Student: The target is a DUF1876 domain-containing protein from Actinomycetota.

Target sequence: MTHTWNVTVQLFDADDLVREGRLTTAHAVLTTSAGTTLEAHGEARRNPDDPPVPEIGEELATARALRDLADRLLAATSDDIAAFEHHPVHLDA

Starting antibody Fv: VH: QVQLVQSGAEVKKPGASVKVSCKASGYTFTTYFIHWVRQAPGQGLEWMGYIFPENGVTKYNEKFRGKATMTSDTSASTAYMELSSLRSDDTAVYYCARISRPSNALGYWGQGTTVTVSS VL: DIVMTQSPSTLSASVGDRVTITCKASQDIRKYLAWYQQKPGKAPKLLISDASTLESGVPSRFSGSGSGTEFTLTISSLQPDDFATYFCQQNLYQPWTFGQGTKLEIK

Predicted starting complex, target first:
């Protein structure tokens, strides 16, 4: 049986006049076939002196969002195992 | 600008139900979870769960499973939480909230809806 | 469920004081801790996310530190506007859980 899980990443670029430079944020949502839905975020700042290549900030923000999502998925797995085995479980990646 | 505007205060008798609304504006409603948080009088905050309006999937804190039902209406950009079989210890302020984009924490909050259950 | 324990429960302080509030998690939550300020009759206001990231518009006298199981919120020079109740919250494991609160009162 094949199960499909979906990850959607929404990217936002903006000038950050307060901190100077560009701020890229990524919003990630995982939806599993079993109904688990997780929300995660990442950000990247680009020095105003760097070339204005949006893909670099987007790649880094996305990578950080996916890392955040992985942490949250591992935490959700710990909760699922604990419920099944009727005792606390802690998992590290 | 992101806003969450909740329905007004409710006074109910034990055994009744109540449905609290949370109308969202200033962002694409379907792309973010709406969380619900409870605060009993003079007490701390309790996370009740969330709904993801994109697909209607919910997650409940087990403490509130069977008590709370979370739904949304994407055409109205509104999330709802219904509390059933009300008891006096359901008296609380109920908040809807959304995480802030550069942060993993609840940065946007509704103004709160006071539900009072009295005999 | 992860228990978040704040200390102290009540703190009396004067304007100008340096104030520290601690939050302990019952298990490792890495950086996934937020601090909120709440005044009577108002919704909570997010101050700090990811243990140490200051939210936009929050005064720089607020700072957060810690990771794993022990975290602190510090107000470097207390102002009249800072008298409120403060909550920590972990957002890594579900259910998300809050500390019981620390009420900061004028001495």
């Amino acid at each position: 049986m094949t199960h499909t899980w979906n990850v959607t990443v929404q990217l936002f670029d903006a000038d950050d006049l307060v901190r100077e430079g560009r701020l890229t944020t990524a919003h990630a949502v995982l939806t599993t076939s079993a109904g688990t839905t997780l929300e995660a975020h990442g950000e990247a700042r680009r020095n105003p002196d760097d070339p204005p290549v949006p893909e670099i900030g987007e790649e880094l923000a996305t990578a950080r969002a996916l890392r955040d999502l992985a942490d949250r998925l591992l935490a959700a797995t710990s909760d699922d195992i604990a419920a099944f085995e009727h005792h606390p479980v802690h998992l590290d990646a | 600008q992101v806003q969450l505007v909740q329905s007004g205060a409710e006074v109910k008798k034990p055994g009744a139900s109540v449905k609290v609304s949370c109308k969202a504006s200033g962002y694409t409603f379907t792309t973010y979870f709406i969380h619900w948080v409870r605060q009993a009088p003079g007490q701390g905050l309790e996370w009740m769960g969330y709904i993801f309006p994109e697909n209607g999937v919910t997650k409940y804190n087990e403490k509130f499973r069977g008590k709370a039902t979370m739904t949304s209406d994407t055409s109205a950009s509104t999330a709802y939480m219904e509390l059933s079989s009300l008891r006096s210890d359901d008296t609380a302020v109920y908040y809807c909230a959304r995480i802030s984009r550069p942060s993993n924490a609840l940065g946007y909050w509704g103004q709160g809806t006071t539900v009072t259950v009295s005999s | 469920d992860i228990v978040m324990t704040q200390s102290p429960s009540t703190l009396s302080a004067s304007v100008g004081d340096r104030v520290t509030i601690t939050c302990k998690a019952s298990q490792d939550i890495r950086k996934y801790l937020a601090w909120y300020q709440q005044k009577p009759g108002k919704a909570p206001k997010l101050l700090i996310s990811d243990a140490s990231t200051l939210e936009s518009g929050v005064p720089s006298r607020f700072s957060g530190s810690g990771s794993g199981t022990e975290f602190t919120l510090t107000i470097s020079s207390l102002q009249p506007d800072d008298f409120a109740t403060y909550f920590c919250q972990q957002n890594l494991y579900q259910p998300w859980t809050f500390g019981q609160g620390t009420k900061l009162e004028i001495k």

All structures and binding effects here are computed, not measured, and may be mistaken.

Do histidine in place of HC Phe33 and tyrosine in place of HC Val57 hurt binding? Each chain is numbered sequentially; HC and LC mark the antibody's heavy and light chains, and unmarked residues are the target's.

Tutor: No, they are predicted to help. Histidine gives up phenylalanine's contact with Val29 but adds hydrogen bonds to Thr37 and Glu39. Tyrosine lies against Gly35 and Thr36, where valine hardly reached the target, and HC Asn55 gains a bond to the Gly35 backbone. Either mutation could be responsible, and both enter the baseline.

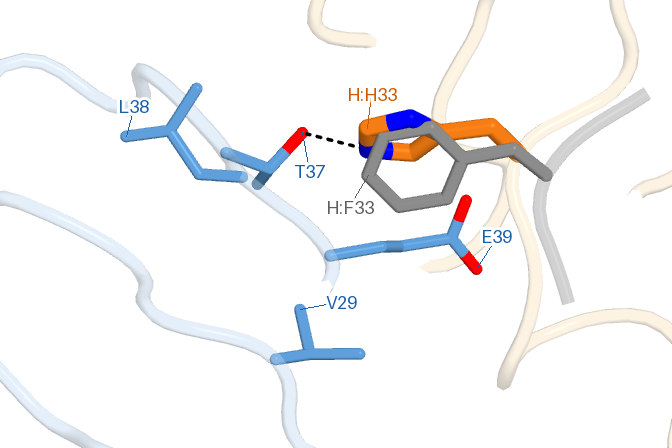
Histidine (orange) in place of HC Phe33 (gray), with target Val29, Thr37, Leu38 and Glu39 (blue). Throughout, dashed lines are the polar contacts of just the one model drawn; only those that persist from model to model count as bonds in the text.

Student: What would you expect from serine in place of HC Asn104 with asparagine in place of LC Leu92?

Tutor: Weaker predicted binding. Serine hydrogen-bonds to His41 and Arg72 but loses the bond to the Glu39 backbone. LC Asn92 only grazes Ala75, whereas leucine rested against Ala75 and Arg72. Either loss could matter, and neither mutation is kept.

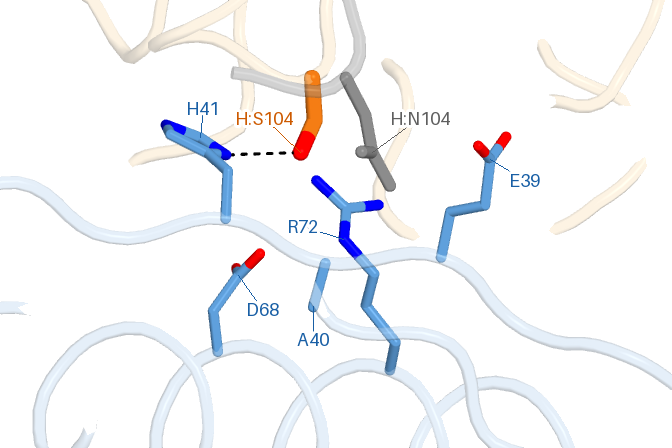
Serine in place of HC Asn104, near target Glu39, His41 and Arg72.

Student: Does glutamine in place of both HC His33 and LC Asn91 improve or spoil binding?

Tutor: It is predicted to spoil it badly. The original residues bond to Thr37, Glu39 and Arg72. The mutant cannot be placed reliably on the target, so no new contacts are available to explain the drop.

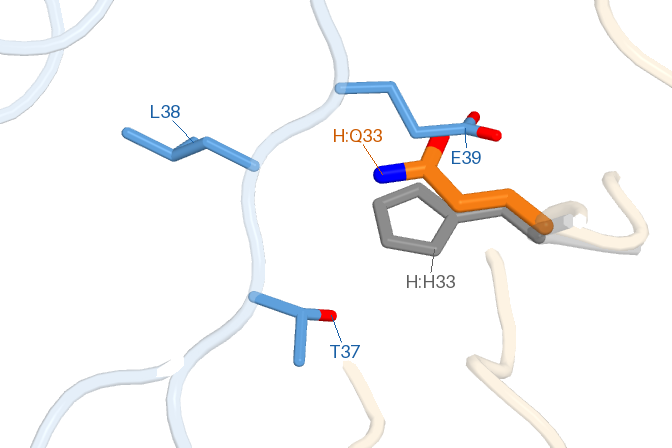
Glutamine in place of HC His33, overlaid on the baseline pose beside target Thr37, Leu38 and Glu39.

Student: Does phenylalanine in place of HC Tyr57 hurt binding?

Tutor: No, predicted binding is essentially unchanged. Both rings cover Gly35 and Thr36, suggesting that the hydroxyl adds little. Tyrosine stays.

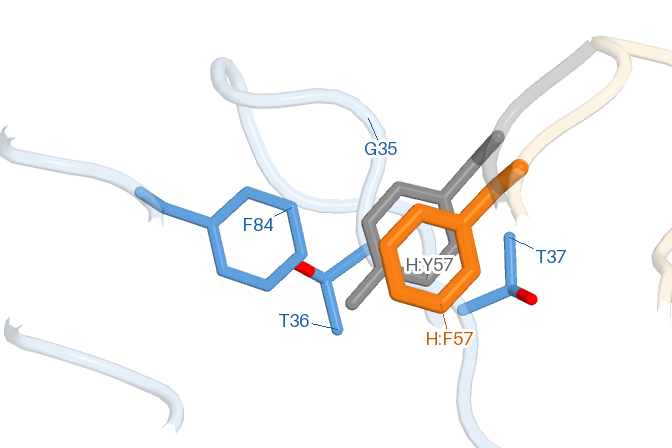
Phenylalanine in place of HC Tyr57, near target Gly35, Thr36 and Thr37.

Student: What should asparagine in place of HC Ser103 do?

Tutor: Probably nothing, by the prediction. This position's backbone hydrogen bond to His41 goes, as does a bond from HC His33 to Glu39, while HC Asn104 gains one to Asp68. These may offset each other, and serine stays.

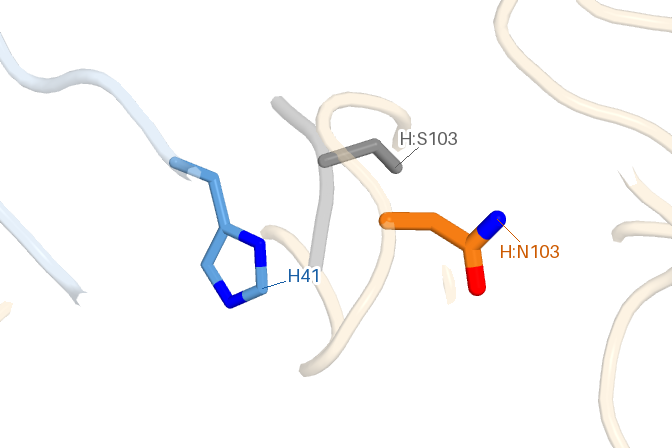
Asparagine in place of HC Ser103, beside target His41.

Student: Do arginine in place of HC Tyr57 and proline in place of LC Tyr93 improve or spoil binding?

Tutor: They spoil it, as modelled. Arginine touches Gly35 but not Thr36, and HC Asn55 loses its Gly35 bond. Proline gives up tyrosine's packing against the helical Ala75 and Asp79, and the neighbouring LC Gln94 loses its backbone bond to Asp79, perhaps because proline constrains the loop.

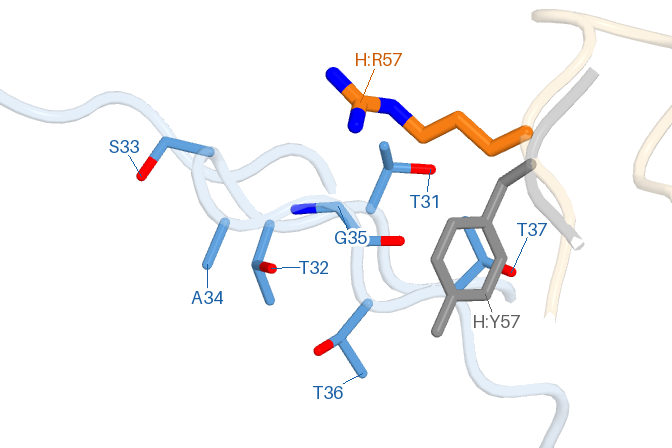
Arginine in place of HC Tyr57, along target Thr31 through Thr37.

Student: Do valine in place of HC Tyr57 and asparagine in place of LC Gln94 hurt binding?

Tutor: No, computed binding is about the same, and the baseline stands. Valine still reaches Gly35, and LC Arg30 gains packing against Asp71. Asparagine keeps the Asp79 bond, plausibly because it comes from the antibody's backbone.

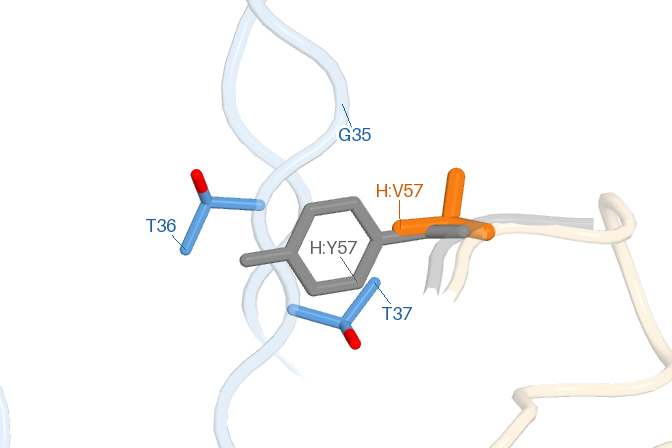
Valine in place of HC Tyr57, near target Gly35, Thr36 and Thr37.

Student: What do you expect from valine in place of HC Tyr57 with proline in place of HC Arg101?

Tutor: Binding is expected to weaken. Proline trades arginine's Phe12 contact and Thr25 hydrogen bond for contact with His41, and valine sits against Thr37. Bonds to Glu39 and Gly35 disappear elsewhere, though one to His27 forms. Since the previous mutant tolerates valine, proline is the likelier cause.

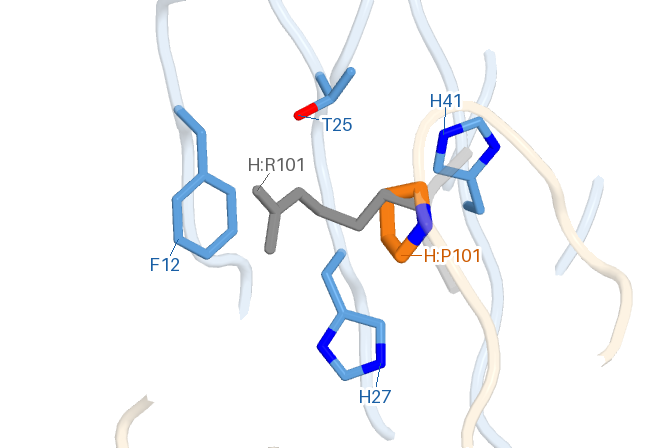
Proline in place of HC Arg101, near target Phe12, Thr25, His27 and His41.

Student: Do histidine in place of HC Arg101 and serine in place of HC Pro102 improve or spoil binding?

Tutor: They improve predicted binding, and both join the baseline. The old pair contacted Phe12, Thr25 and Glu43; both new residues bond to His41 through their backbones, and HC Thr31 gains a bond to Gln10. Removing proline frees a backbone NH and may let the loop fit this strand better, though neither mutation is tested alone.

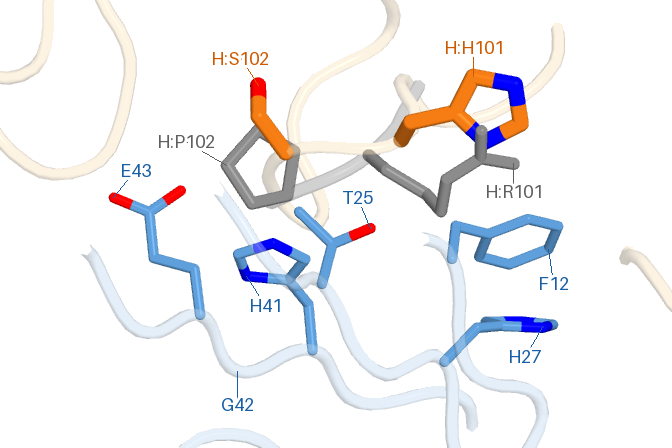
Histidine in place of HC Arg101 and serine in place of HC Pro102, near target Phe12, Thr25, His41 and Glu43.

Student: Does alanine in place of HC His33 hurt binding?

Tutor: No, modelled binding hardly moves, and histidine stays. Alanine keeps only the backbone bond to Glu39, and the Gln10 bond goes too. However, HC Phe52 now meets Glu39 and HC Asn55 bonds to Thr37, so neighbours may compensate for the missing ring.

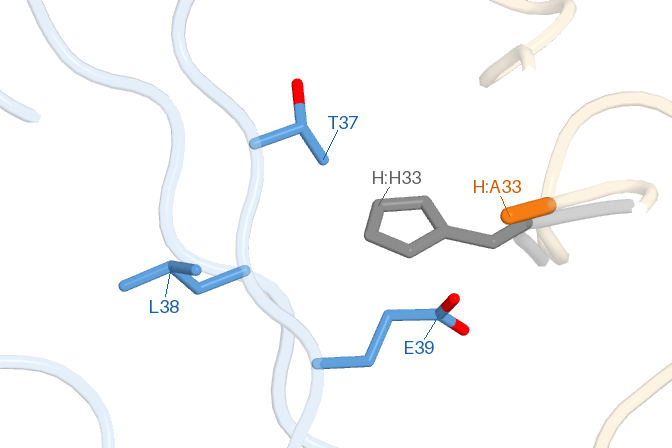
Alanine in place of HC His33, near target Thr37, Leu38 and Glu39.

Student: What should asparagine in place of HC His33 with phenylalanine in place of HC Tyr57 do?

Tutor: Weaken binding, the prediction says. Asparagine holds Glu39 by its side chain but loses the backbone bond and the contacts with Thr37 and Leu38. Phenylalanine still covers Gly35 and Thr36 and was neutral alone, which points to asparagine.

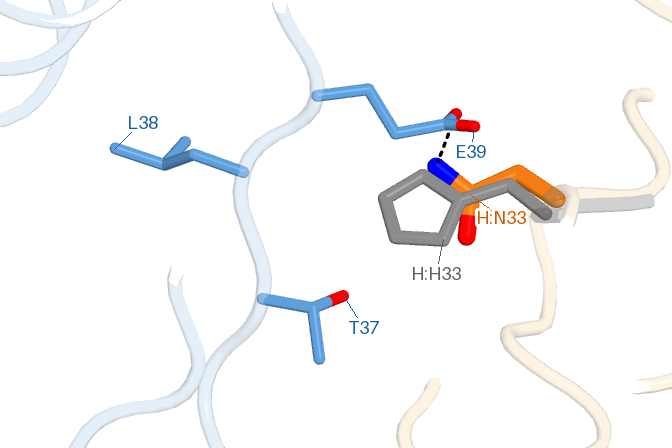
Asparagine in place of HC His33, near target Thr37, Leu38 and Glu39.

Student: Does alanine in place of HC Ile99 improve or spoil binding?

Tutor: It improves computed binding and enters the baseline. Isoleucine pressed against Glu39, whereas alanine only brushes Glu39 and His41. HC Asn104 now packs against Glu39 and adds a backbone bond to His41, and HC Ser102 meets Glu43. Less bulk may let the loop settle closer, although HC His33 loses its Glu39 bonds.

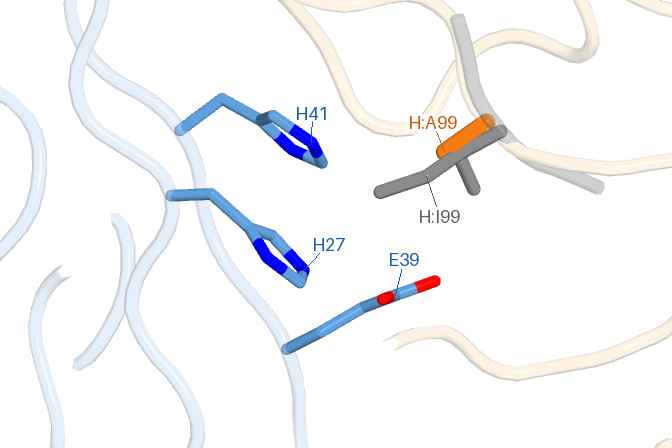
Alanine in place of HC Ile99, near target His27, Glu39 and His41.

Student: Does phenylalanine in place of LC Leu54 hurt binding?

Tutor: No, essentially no change is predicted. Leucine skims Arg19 and Arg45, and phenylalanine only Arg19, so the position seems peripheral. Leucine stays.

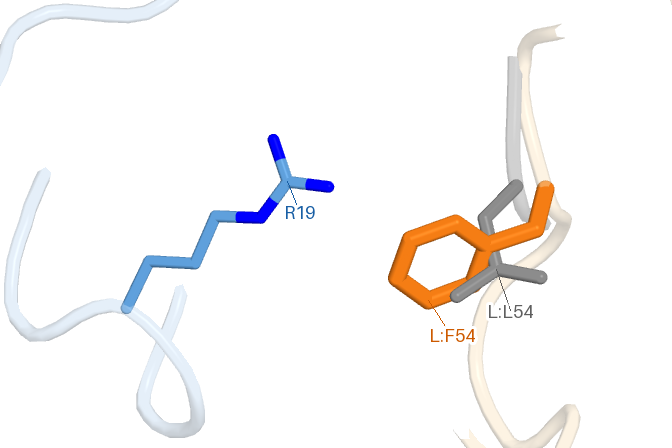
Phenylalanine in place of LC Leu54, beside target Arg19.

Student: What would alanine in place of HC His33 do on this baseline?

Tutor: Probably nothing to predicted binding, so histidine remains. Its Thr37 bond and packing against Leu38 and Glu39 fade, and HC Thr31 leaves Gln10. Again HC Phe52 picks up Glu39 and HC Asn55 picks up Thr37.

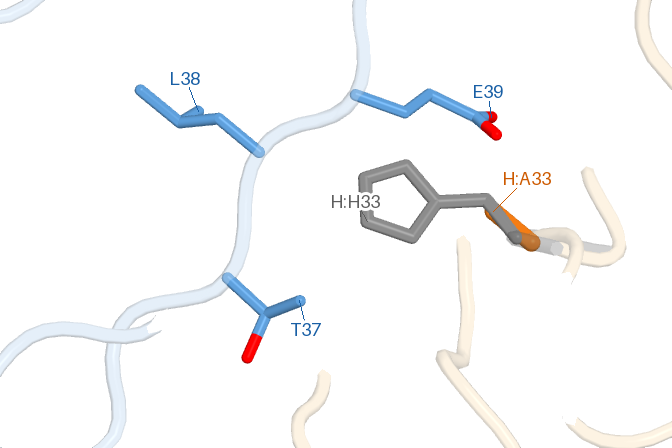
Alanine in place of HC His33, beside target Thr37, Leu38 and Glu39.

Student: Do valine in place of HC Tyr57 and glycine in place of HC Asn104 improve or spoil binding?

Tutor: They are expected to spoil it. Valine keeps Gly35 but loses Thr36 and Thr37. Glycine, lacking a side chain, forfeits asparagine's bonds to Glu39 and His41 and hardly reaches Arg72, although HC His33 regains its Glu39 bonds. Valine was tolerated once before, so glycine is the stronger suspect.

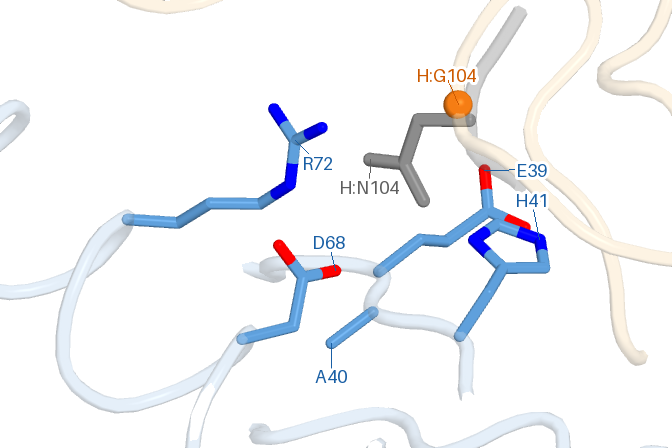
Glycine in place of HC Asn104, near target Glu39, His41 and Arg72.

Student: Do aspartate in place of HC Phe52 and tryptophan in place of LC Tyr93 hurt binding?

Tutor: Yes, predicted binding falls sharply. Aspartate bonds to Thr37 but abandons hydrophobic Val29, and its charge may sit poorly near Glu39. Tryptophan touches Ala75 and Ser78 but loses tyrosine's Asp79 packing and His90 hydrogen bond. HC Thr31 also leaves Gln10. The two mutations' effects cannot be separated.

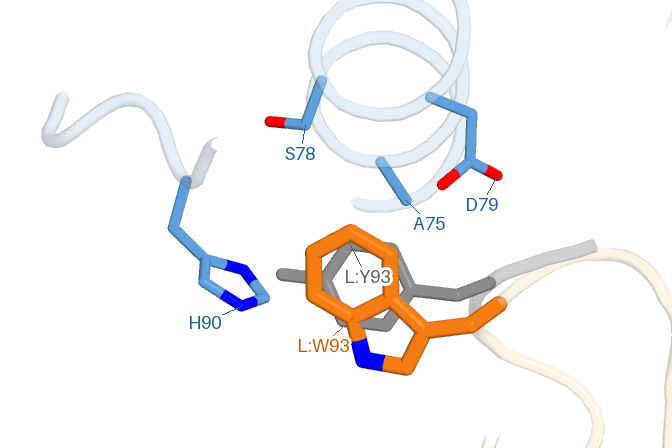
Tryptophan in place of LC Tyr93, near target Ala75, Ser78, Asp79 and His90.

Student: Which design is best overall?

Tutor: The one carrying HC His33, HC Tyr57, HC Ala99, HC His101 and HC Ser102. It is predicted to bind far better than the start, with moderate confidence in the interface.

Its sequence: VH: QVQLVQSGAEVKKPGASVKVSCKASGYTFTTYHIHWVRQAPGQGLEWMGYIFPENGYTKYNEKFRGKATMTSDTSASTAYMELSSLRSDDTAVYYCARASHSSNALGYWGQGTTVTVSS VL: DIVMTQSPSTLSASVGDRVTITCKASQDIRKYLAWYQQKPGKAPKLLISDASTLESGVPSRFSGSGSGTEFTLTISSLQPDDFATYFCQQNLYQPWTFGQGTKLEIK

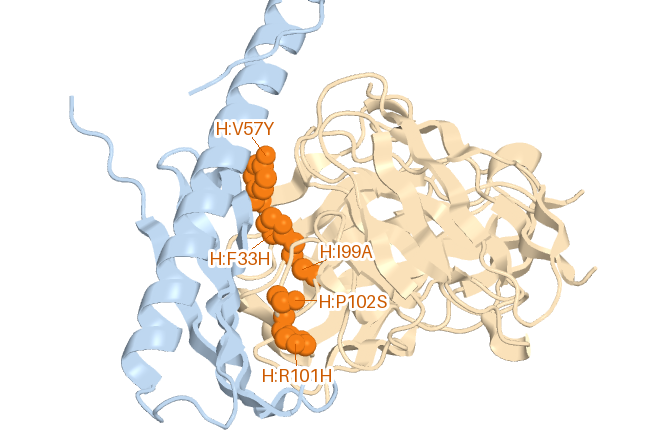
The final complex, with the target pale blue, the antibody pale orange and the mutated side chains as orange spheres.

Student: What does this target want from a binder?

Tutor: The predictions favor an HC loop whose backbone bonds to His41, with small HC Ala99, the pairing of HC His101 with HC Ser102, and polar HC Asn104 bridging Glu39, His41 and Arg72. Aromatic HC Phe52 covers Val29 and Thr37. HC position 57 is more permissive, and HC position 33 accepts histidine or alanine.

On the target's helix, LC Leu92 and LC Tyr93 supply packing. LC Arg30 forms a salt bridge with Asp71 and LC Tyr32 bonds to Asp68 and Asp71, though neither is varied.

The predictions disfavor shrinking HC Asn104, proline at HC 101 or LC 93, amide side chains at HC 33 or LC 92, glutamine at LC 91, and aspartate at HC 52 with tryptophan at LC 93. All these cautions come from double mutants, so individual blame remains uncertain.